Engineer: The target is rpa43, a subunit of DNA-directed RNA polymerase I from Schizosaccharomyces pombe. The site is mostly strands, with a few loop residues, and mixes hydrophobic and charged side chains. The binder is a nanobody, numbered sequentially rather than by an antibody scheme.

Target sequence: MPDLSLYKQTVDLYLSIAPGHSRDPLNAIQEHMDSMILSKLPRINGIVLAYDNIRFLEKSAKVMYDSPFSFIWVRVDVLVFSPKKGDCLEGKINLVSPSHIGLLILGIFNASIPRKSIPKDWIFIEPDTTEEQGRWKTNDGNILEPGKDLEFVVDGIQREAGLTMVQGTLANS

Starting nanobody: QLQLVESGGGLVQAGGSMRLSCAASRNVYLYIVGWHRQAPGKQRELVAKIAIFIREYADSVKGRFTISRDNTKNTVYLQMNSLKVEDTAVYYCAASDPLRDETYWGQGTQVTVSS

Modelled complex:
């Protein structure tokens, strides 16, 4: 059962230190790494969820001409999420319509299950008011509605305009 | 030190269901938490694992077992349905921290499936 969808990766980063942080370069680097949580890094095919073990590879930062910042190489261990087709993931439903089910993974990553990937014997139930969303009823009577957790299988990964969207399927569940 | 306590094991008839629980002494959200089992005379094998929102299952249990968790209780569950005599084993909970290369094990809970 080896799976590389959640793994440690050690990376080298060339990061800036603002003049106000010159006496505390570790804190400057930690602020950089904090800003990279839940984002994609260069040469990483995935999203950073956590980091640890910051190591400076140089004794002093380099000052670039025409810049008030100094720069230093650091080595960092990162926890990487890199979903693949076939992975089983869980998300929280935030959108229910006759054309698809929308979900959030970890409360921030968008996932979508298109109608073609919803089992044909499931029934969409129209909302009673225009301010409510509908519901999906499964073939065994379960109700899928906003706020409910839902497991799905990754059918694809879309990256458009710098945004990552996980495409899911329920048809083979 | 992270402590893991399994519960929920016991005797069940073939075709029955059982839920195991693994209570962690602290938050394991970024850990890879898994169930392993060891039958007499056999090597310990991975049954299922959960990491944040990733779930994986051994081929022998797919469609019958479901791993889940409740982060408010620091607890990971293994729902076992359609149990077979071949599922008889001691079931162990393990939690691995992939950033720090640390793995912690519970003491195990016996599951016995009778025909």

Analyst: Nothing here comes from an assay; structures and effects on binding are all model predictions. Each round is compared with the parent sequence, the best design so far.

Engineer: Take E56K/L99W. Binder E56 in CDR2 only grazes target D3, while L99 in CDR3 rests against target K8, A50, Y51, D52, D77 and V78. Which way does affinity shift?

Analyst: Downward; predicted affinity drops sharply, so the parent sequence stays. No reliable pose emerges. Tryptophan may be too bulky for the leucine's niche, but the charge reversal at 56 could also contribute.

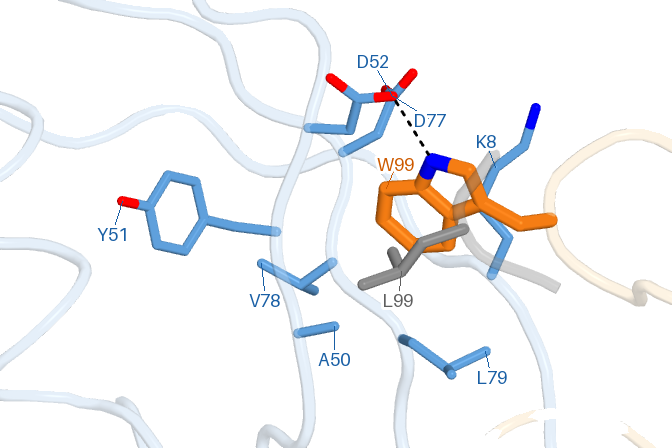
Binder L99W among target K8, A50, Y51, D52 and D77 to L79, with the old side chain gray, the new one orange and target residues blue. These views use one predicted model apiece and draw its polar contacts as dashes; some don't hold up in repeat predictions, and the text doesn't count them.

Engineer: Binder L30 in CDR1 and P98 in CDR3 both touch target L79. How do you rate L30V/P98Q?

Analyst: Very harmful, by prediction, and the pair is dropped. The model cannot place this binder with confidence. Shortening one side chain and making the other polar may leave the hydrophobic target L79 poorly covered.

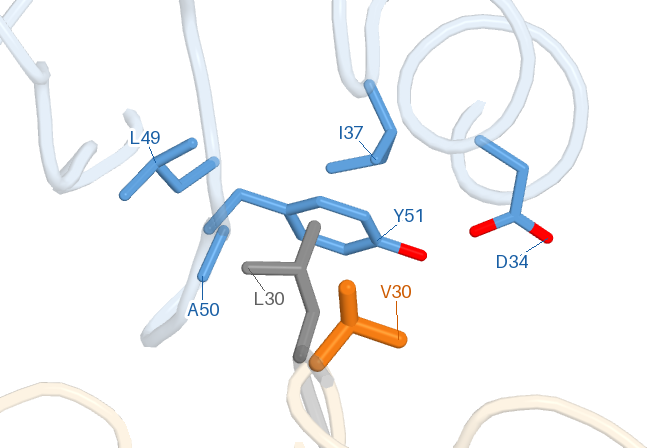
Binder L30V, with the old binder laid onto the new pose, near target D34, I37, L49, A50 and Y51.

Engineer: In CDR2, I54 meets target S5, F81 and L89, while binder A58 has no steady partner. What does I54V/A58V do to the bound state?

Analyst: It is predicted to be destabilised, so the parent sequence stands. Without a dependable pose, contacts cannot tell us which substitution is responsible.

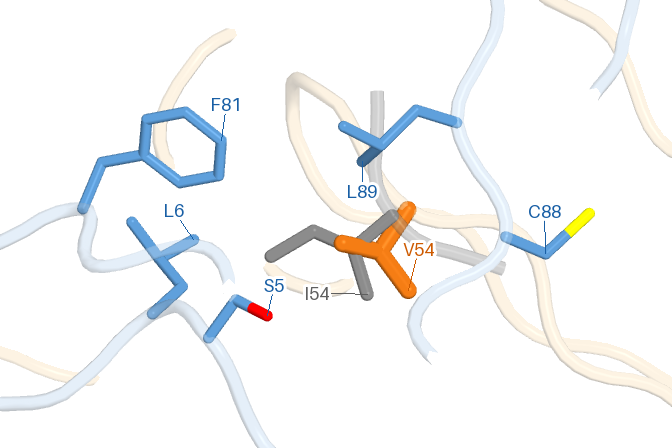
Binder I54V beside target S5, L6, F81, C88 and L89.

Engineer: I54A/P98V trims that same isoleucine and replaces the proline lying on target L79. Where does affinity go?

Analyst: Upward; modelled affinity rises greatly, and this becomes the parent sequence. Binder A54 now touches target L4, and V98 reaches target Y7 as well as L79. Binder K49 gains a salt bridge to target D3, and binder I32 and A51 pick up target L6 and L4, respectively, though a couple of contacts elsewhere go. A closer fit to the target's N-terminal stretch may explain the gain, but neither substitution can be credited alone.

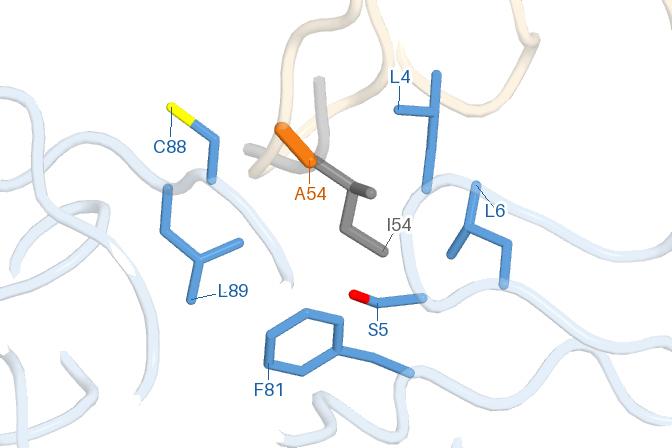
Binder I54A with target L4, S5, L6, F81, C88 and L89.

Engineer: Binder R55 in CDR2 forms salt bridges with target E90 and E151, and R100 in CDR3 forms one with target D52. Rate R55H/R100Y.

Analyst: Harmful, the model suggests, and neither is kept. H55 hydrogen-bonds to target E90 and Y100 to target D52, but those salt bridges vanish. Largely neutral rings are probably poorer partners for carboxylates than positively charged arginines.

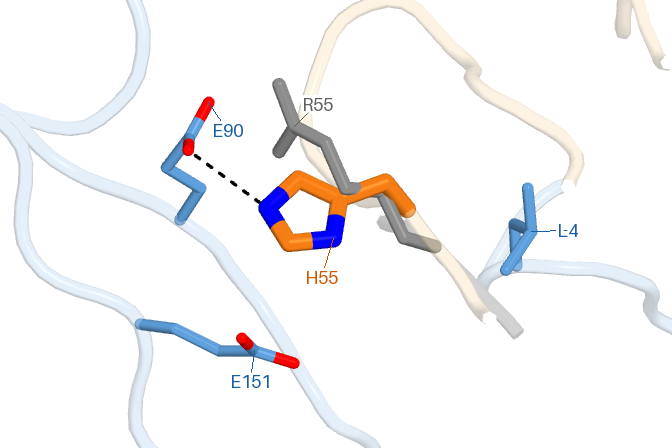
Binder R55H near target L4, E90 and E151.

Engineer: R100K alone swaps the arginine paired with target D52 for lysine. How would you characterise its impact on the bound state?

Analyst: Probably destabilised, though this prediction is uncertain; the parent sequence stays. K100 keeps the salt bridge but no longer packs against target D52. Lysine's compact amine may be an imperfect replacement for the broad guanidinium group.

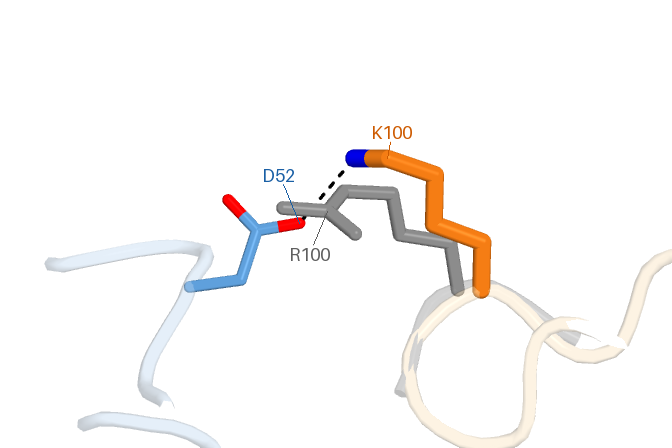
Binder R100K opposite target D52.

Engineer: Binder Y29 in CDR1 just brushes target L106, and A54 sits on target L4. Predict the direction of affinity for Y29T/A54V.

Analyst: Neither direction; expected affinity is about the same, and the pair is not adopted. T29 lies against target L106, and V54 adds target F81, D87 and L89, while binder L30 leaves target L79. The extra contacts apparently bring no net benefit.

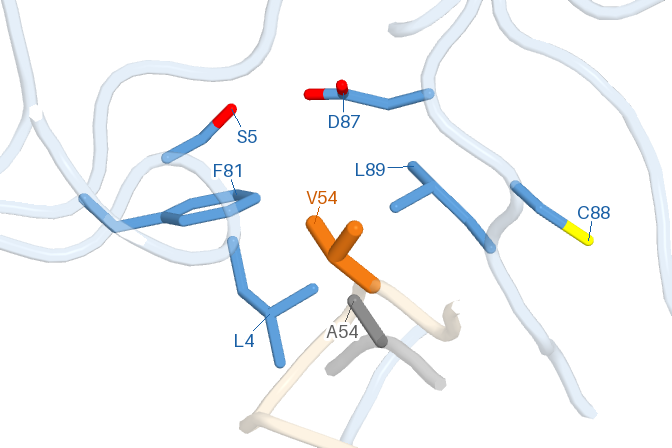
Binder A54V among target L4, S5, F81, D87, C88 and L89.

Engineer: Binder F53 in CDR2 touches target F81, I105, L106 and F109, and its backbone hydrogen-bonds to that of target E90. How does F53V rate?

Analyst: Beneficial, as predicted binding improves, and it joins the parent sequence. V53 keeps the backbone bond and contacts target F81, E90 and L106. Binder I52 gains target L6 and L49, and I32 gains target L4. Removing the ring plausibly lets neighbouring residues settle closer.

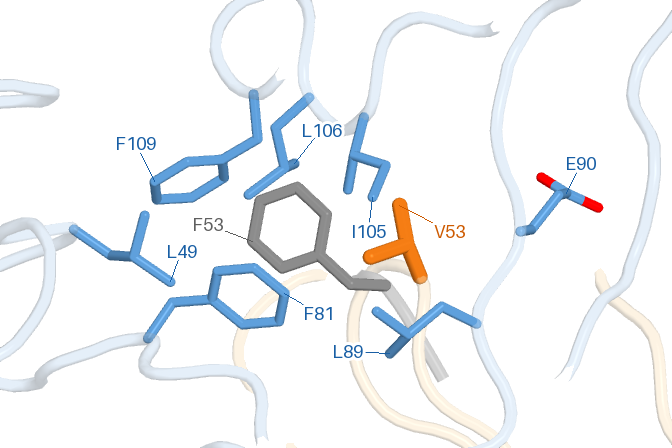
Binder F53V with target L49, F81, L89, E90, I105, L106 and F109.

Engineer: In this parent sequence, binder R100 still pairs with target D52. What does R100K do to the bound state here?

Analyst: The modelled bound state is destabilised, so arginine stays. Lysine again makes the salt bridge, while binder I32, I52 and R55 each lose a packing contact. Both lysine rounds suggest that charge alone is insufficient here, although the local contacts do not show why.

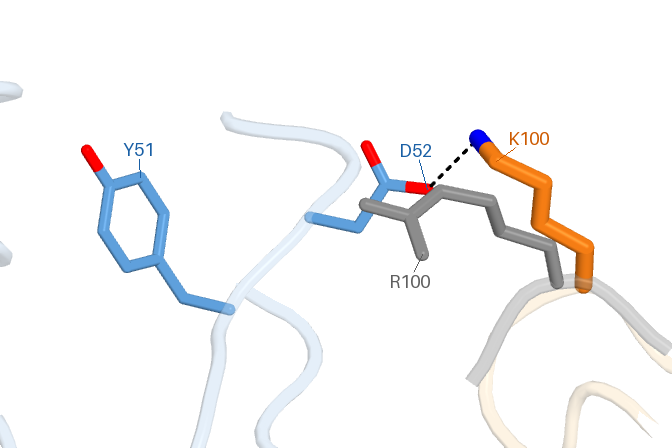
Binder R100K beside target Y51 and D52.

Engineer: Binder L99 is surrounded by target K8, A50, Y51, D52, D77, V78 and L79. Which way does L99K move affinity?

Analyst: Downward; computed affinity falls steeply, and leucine is retained. No trustworthy pose remains. Despite the nearby aspartates, this niche seems to need nonpolar packing, and burying a charge beside target K8 is probably costly.

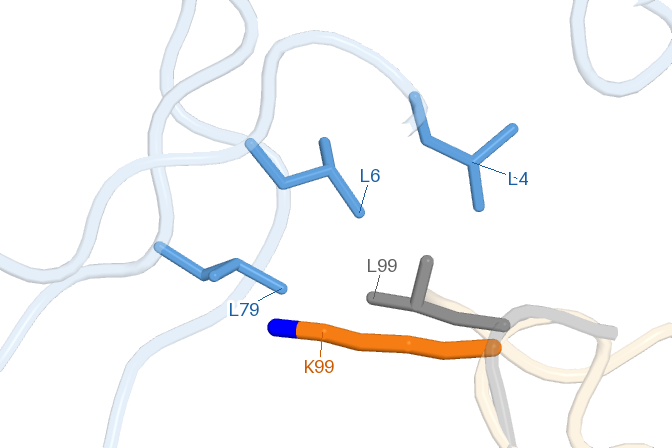
Binder L99K, with the old binder laid onto the new pose, near target L4, L6 and L79.

Engineer: Binder I32 in CDR1 touches target L4. R55 bridges target E90 and E151 and shares a backbone hydrogen bond with target C88. Your rating of I32L/R55H?

Analyst: Severely harmful in the prediction, so both are discarded. The binder's placement becomes uncertain. Loss of charge at 55 would fit the earlier histidine round, but neither round isolates that substitution.

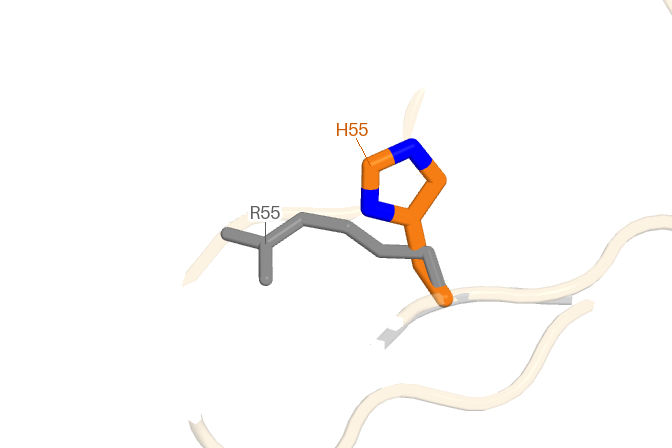
Binder R55H, with the old binder laid onto the new pose and no target residue close enough to draw.

Engineer: Binder V53 lies against target F81, E90 and L106. How does V53L affect the bound state?

Analyst: It is strongly destabilised in the model, and valine stays. L53 keeps the backbone bond and reaches target L89 and I105, yet binder I32 loses target L4, and A51 and I52 lose target L6. The longer side chain may prop the binder away from the N-terminal stretch, as phenylalanine perhaps does.

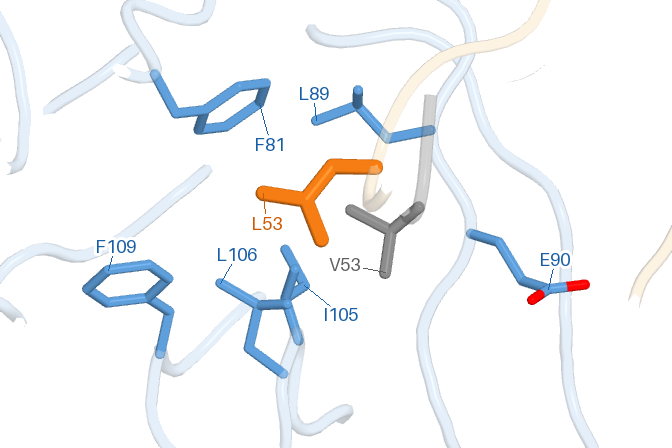
Binder V53L among target F81, L89, E90, I105, L106 and F109.

Engineer: A51N/V53L combines that substitution with one at CDR2's A51, which touches target L4 and L6. What happens to affinity?

Analyst: Predicted affinity drops, leaving the parent sequence in place. N51 hydrogen-bonds to the backbone of target L4, and L53 meets target F81, I105 and L106. Contacts appear with target M1 and P2, but binder N51 and I52 are off target L6, and I52 also loses target L49. The additions seemingly cannot repay the lost packing.

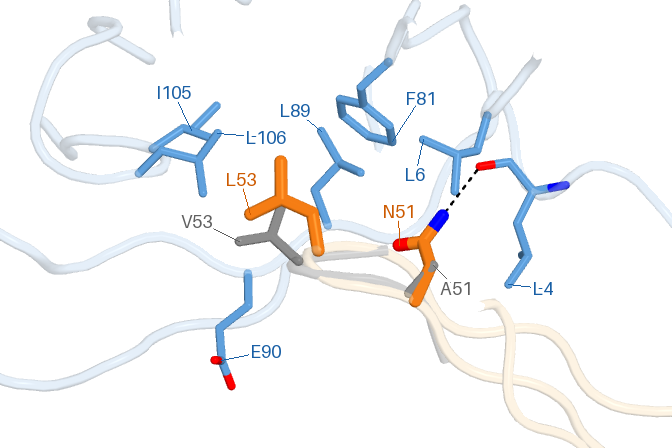
Binder A51N/V53L with target L4, L6, F81, L89, E90, I105 and L106.

Engineer: Binder I32 rests on target L4, and I52 in CDR2 on target L6, L49 and L106. Rate I32Y/I52L.

Analyst: Harmful, according to the model, and not carried forward. Y32 touches target L4 and L6 and hydrogen-bonds to the latter's backbone, while L52 trades target L6 for F81. Binder A51 loses both its partners, so the tyrosine may crowd it out, though the reshaped side chain at 52 could matter too.

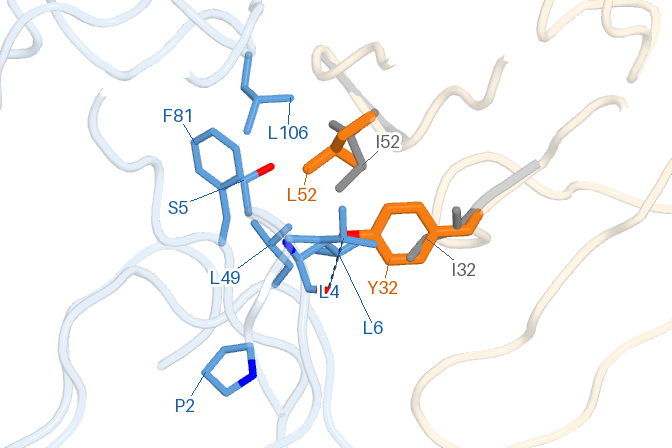
Binder I32Y/I52L near target P2, L4, S5, L6, L49, F81 and L106.

Engineer: I52V/V53A shortens that same isoleucine and the valine touching target F81, E90 and L106. What is the impact on the bound state?

Analyst: It is predicted to be slightly stabilised, making this the parent sequence. V52 contacts target L49 and F81, A53 keeps target L106 and the backbone bond to E90, and binder Y57 gains a hydrogen bond to target E151. A slimmer CDR2 may seat a little more easily, with the credit belonging to the pair.

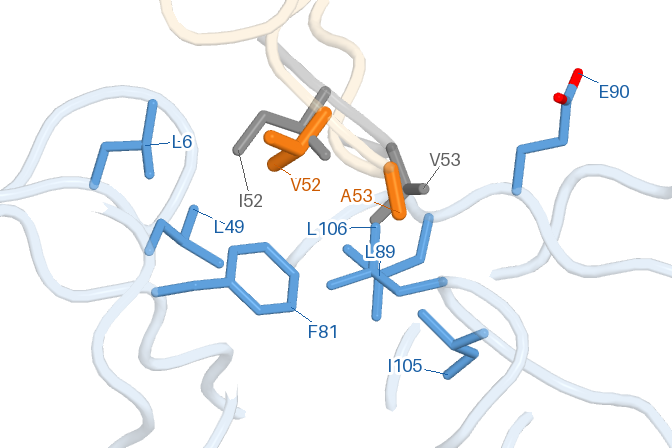
Binder I52V/V53A with target L6, L49, F81, L89, E90, I105 and L106.

Engineer: Binder A53 touches target L106, and R55 pairs with target E90 and E151. In which direction does A53V/R55K shift affinity?

Analyst: Neither; modelled affinity is essentially unchanged, so the parent sequence holds. V53 adds target F81 and I105, and K55 preserves both salt bridges and the backbone bond to target C88. Binder K49 loses its bridge to target D3. Lysine appears tolerable at 55, although opposing effects could be cancelling.

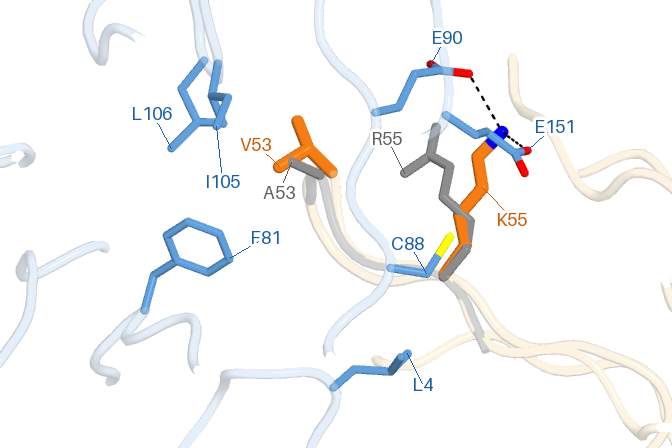
Binder A53V/R55K among target L4, F81, C88, E90, I105, L106 and E151.

Engineer: Which design is best overall?

Analyst: The one carrying I52V/F53A/I54A/P98V relative to the start. It is predicted to bind far better, with a confidently modelled interface.

Its sequence: QLQLVESGGGLVQAGGSMRLSCAASRNVYLYIVGWHRQAPGKQRELVAKIAVAAREYADSVKGRFTISRDNTKNTVYLQMNSLKVEDTAVYYCAASDVLRDETYWGQGTQVTVSS

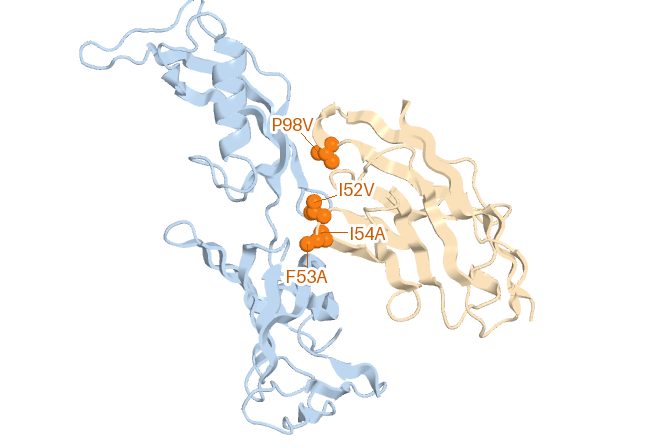
The whole final complex, with the target pale blue, the binder pale orange and the side chains of I52V/F53A/I54A/P98V as orange spheres.

Engineer: What does this target want from a binder?

Analyst: In CDR3, the predictions favor leucine at 99, nestled against target Y51, V78 and their neighbours, with a nonpolar V98 on target Y7 and L79. Alongside, binder R100 pairs with target D52, where arginine outperforms lysine, and D101, never varied, pairs with target K8.

In CDR2, they favor small side chains from 51 to 54 against target L4, L6, L49, F81 and L106. The clearest case is alanine or valine at 53, whose backbone bonds to target E90. Position 55 appears to need a positive charge facing target E90 and E151.

They disfavor lysine at 99 and leucine or phenylalanine at 53. Tryptophan at 99 and histidine at 55 also look unfavorable, though each appears only in paired substitutions. Added bulk that gains local contacts tends to fare poorly when neighbouring binder residues lose their hold on target L4 and L6.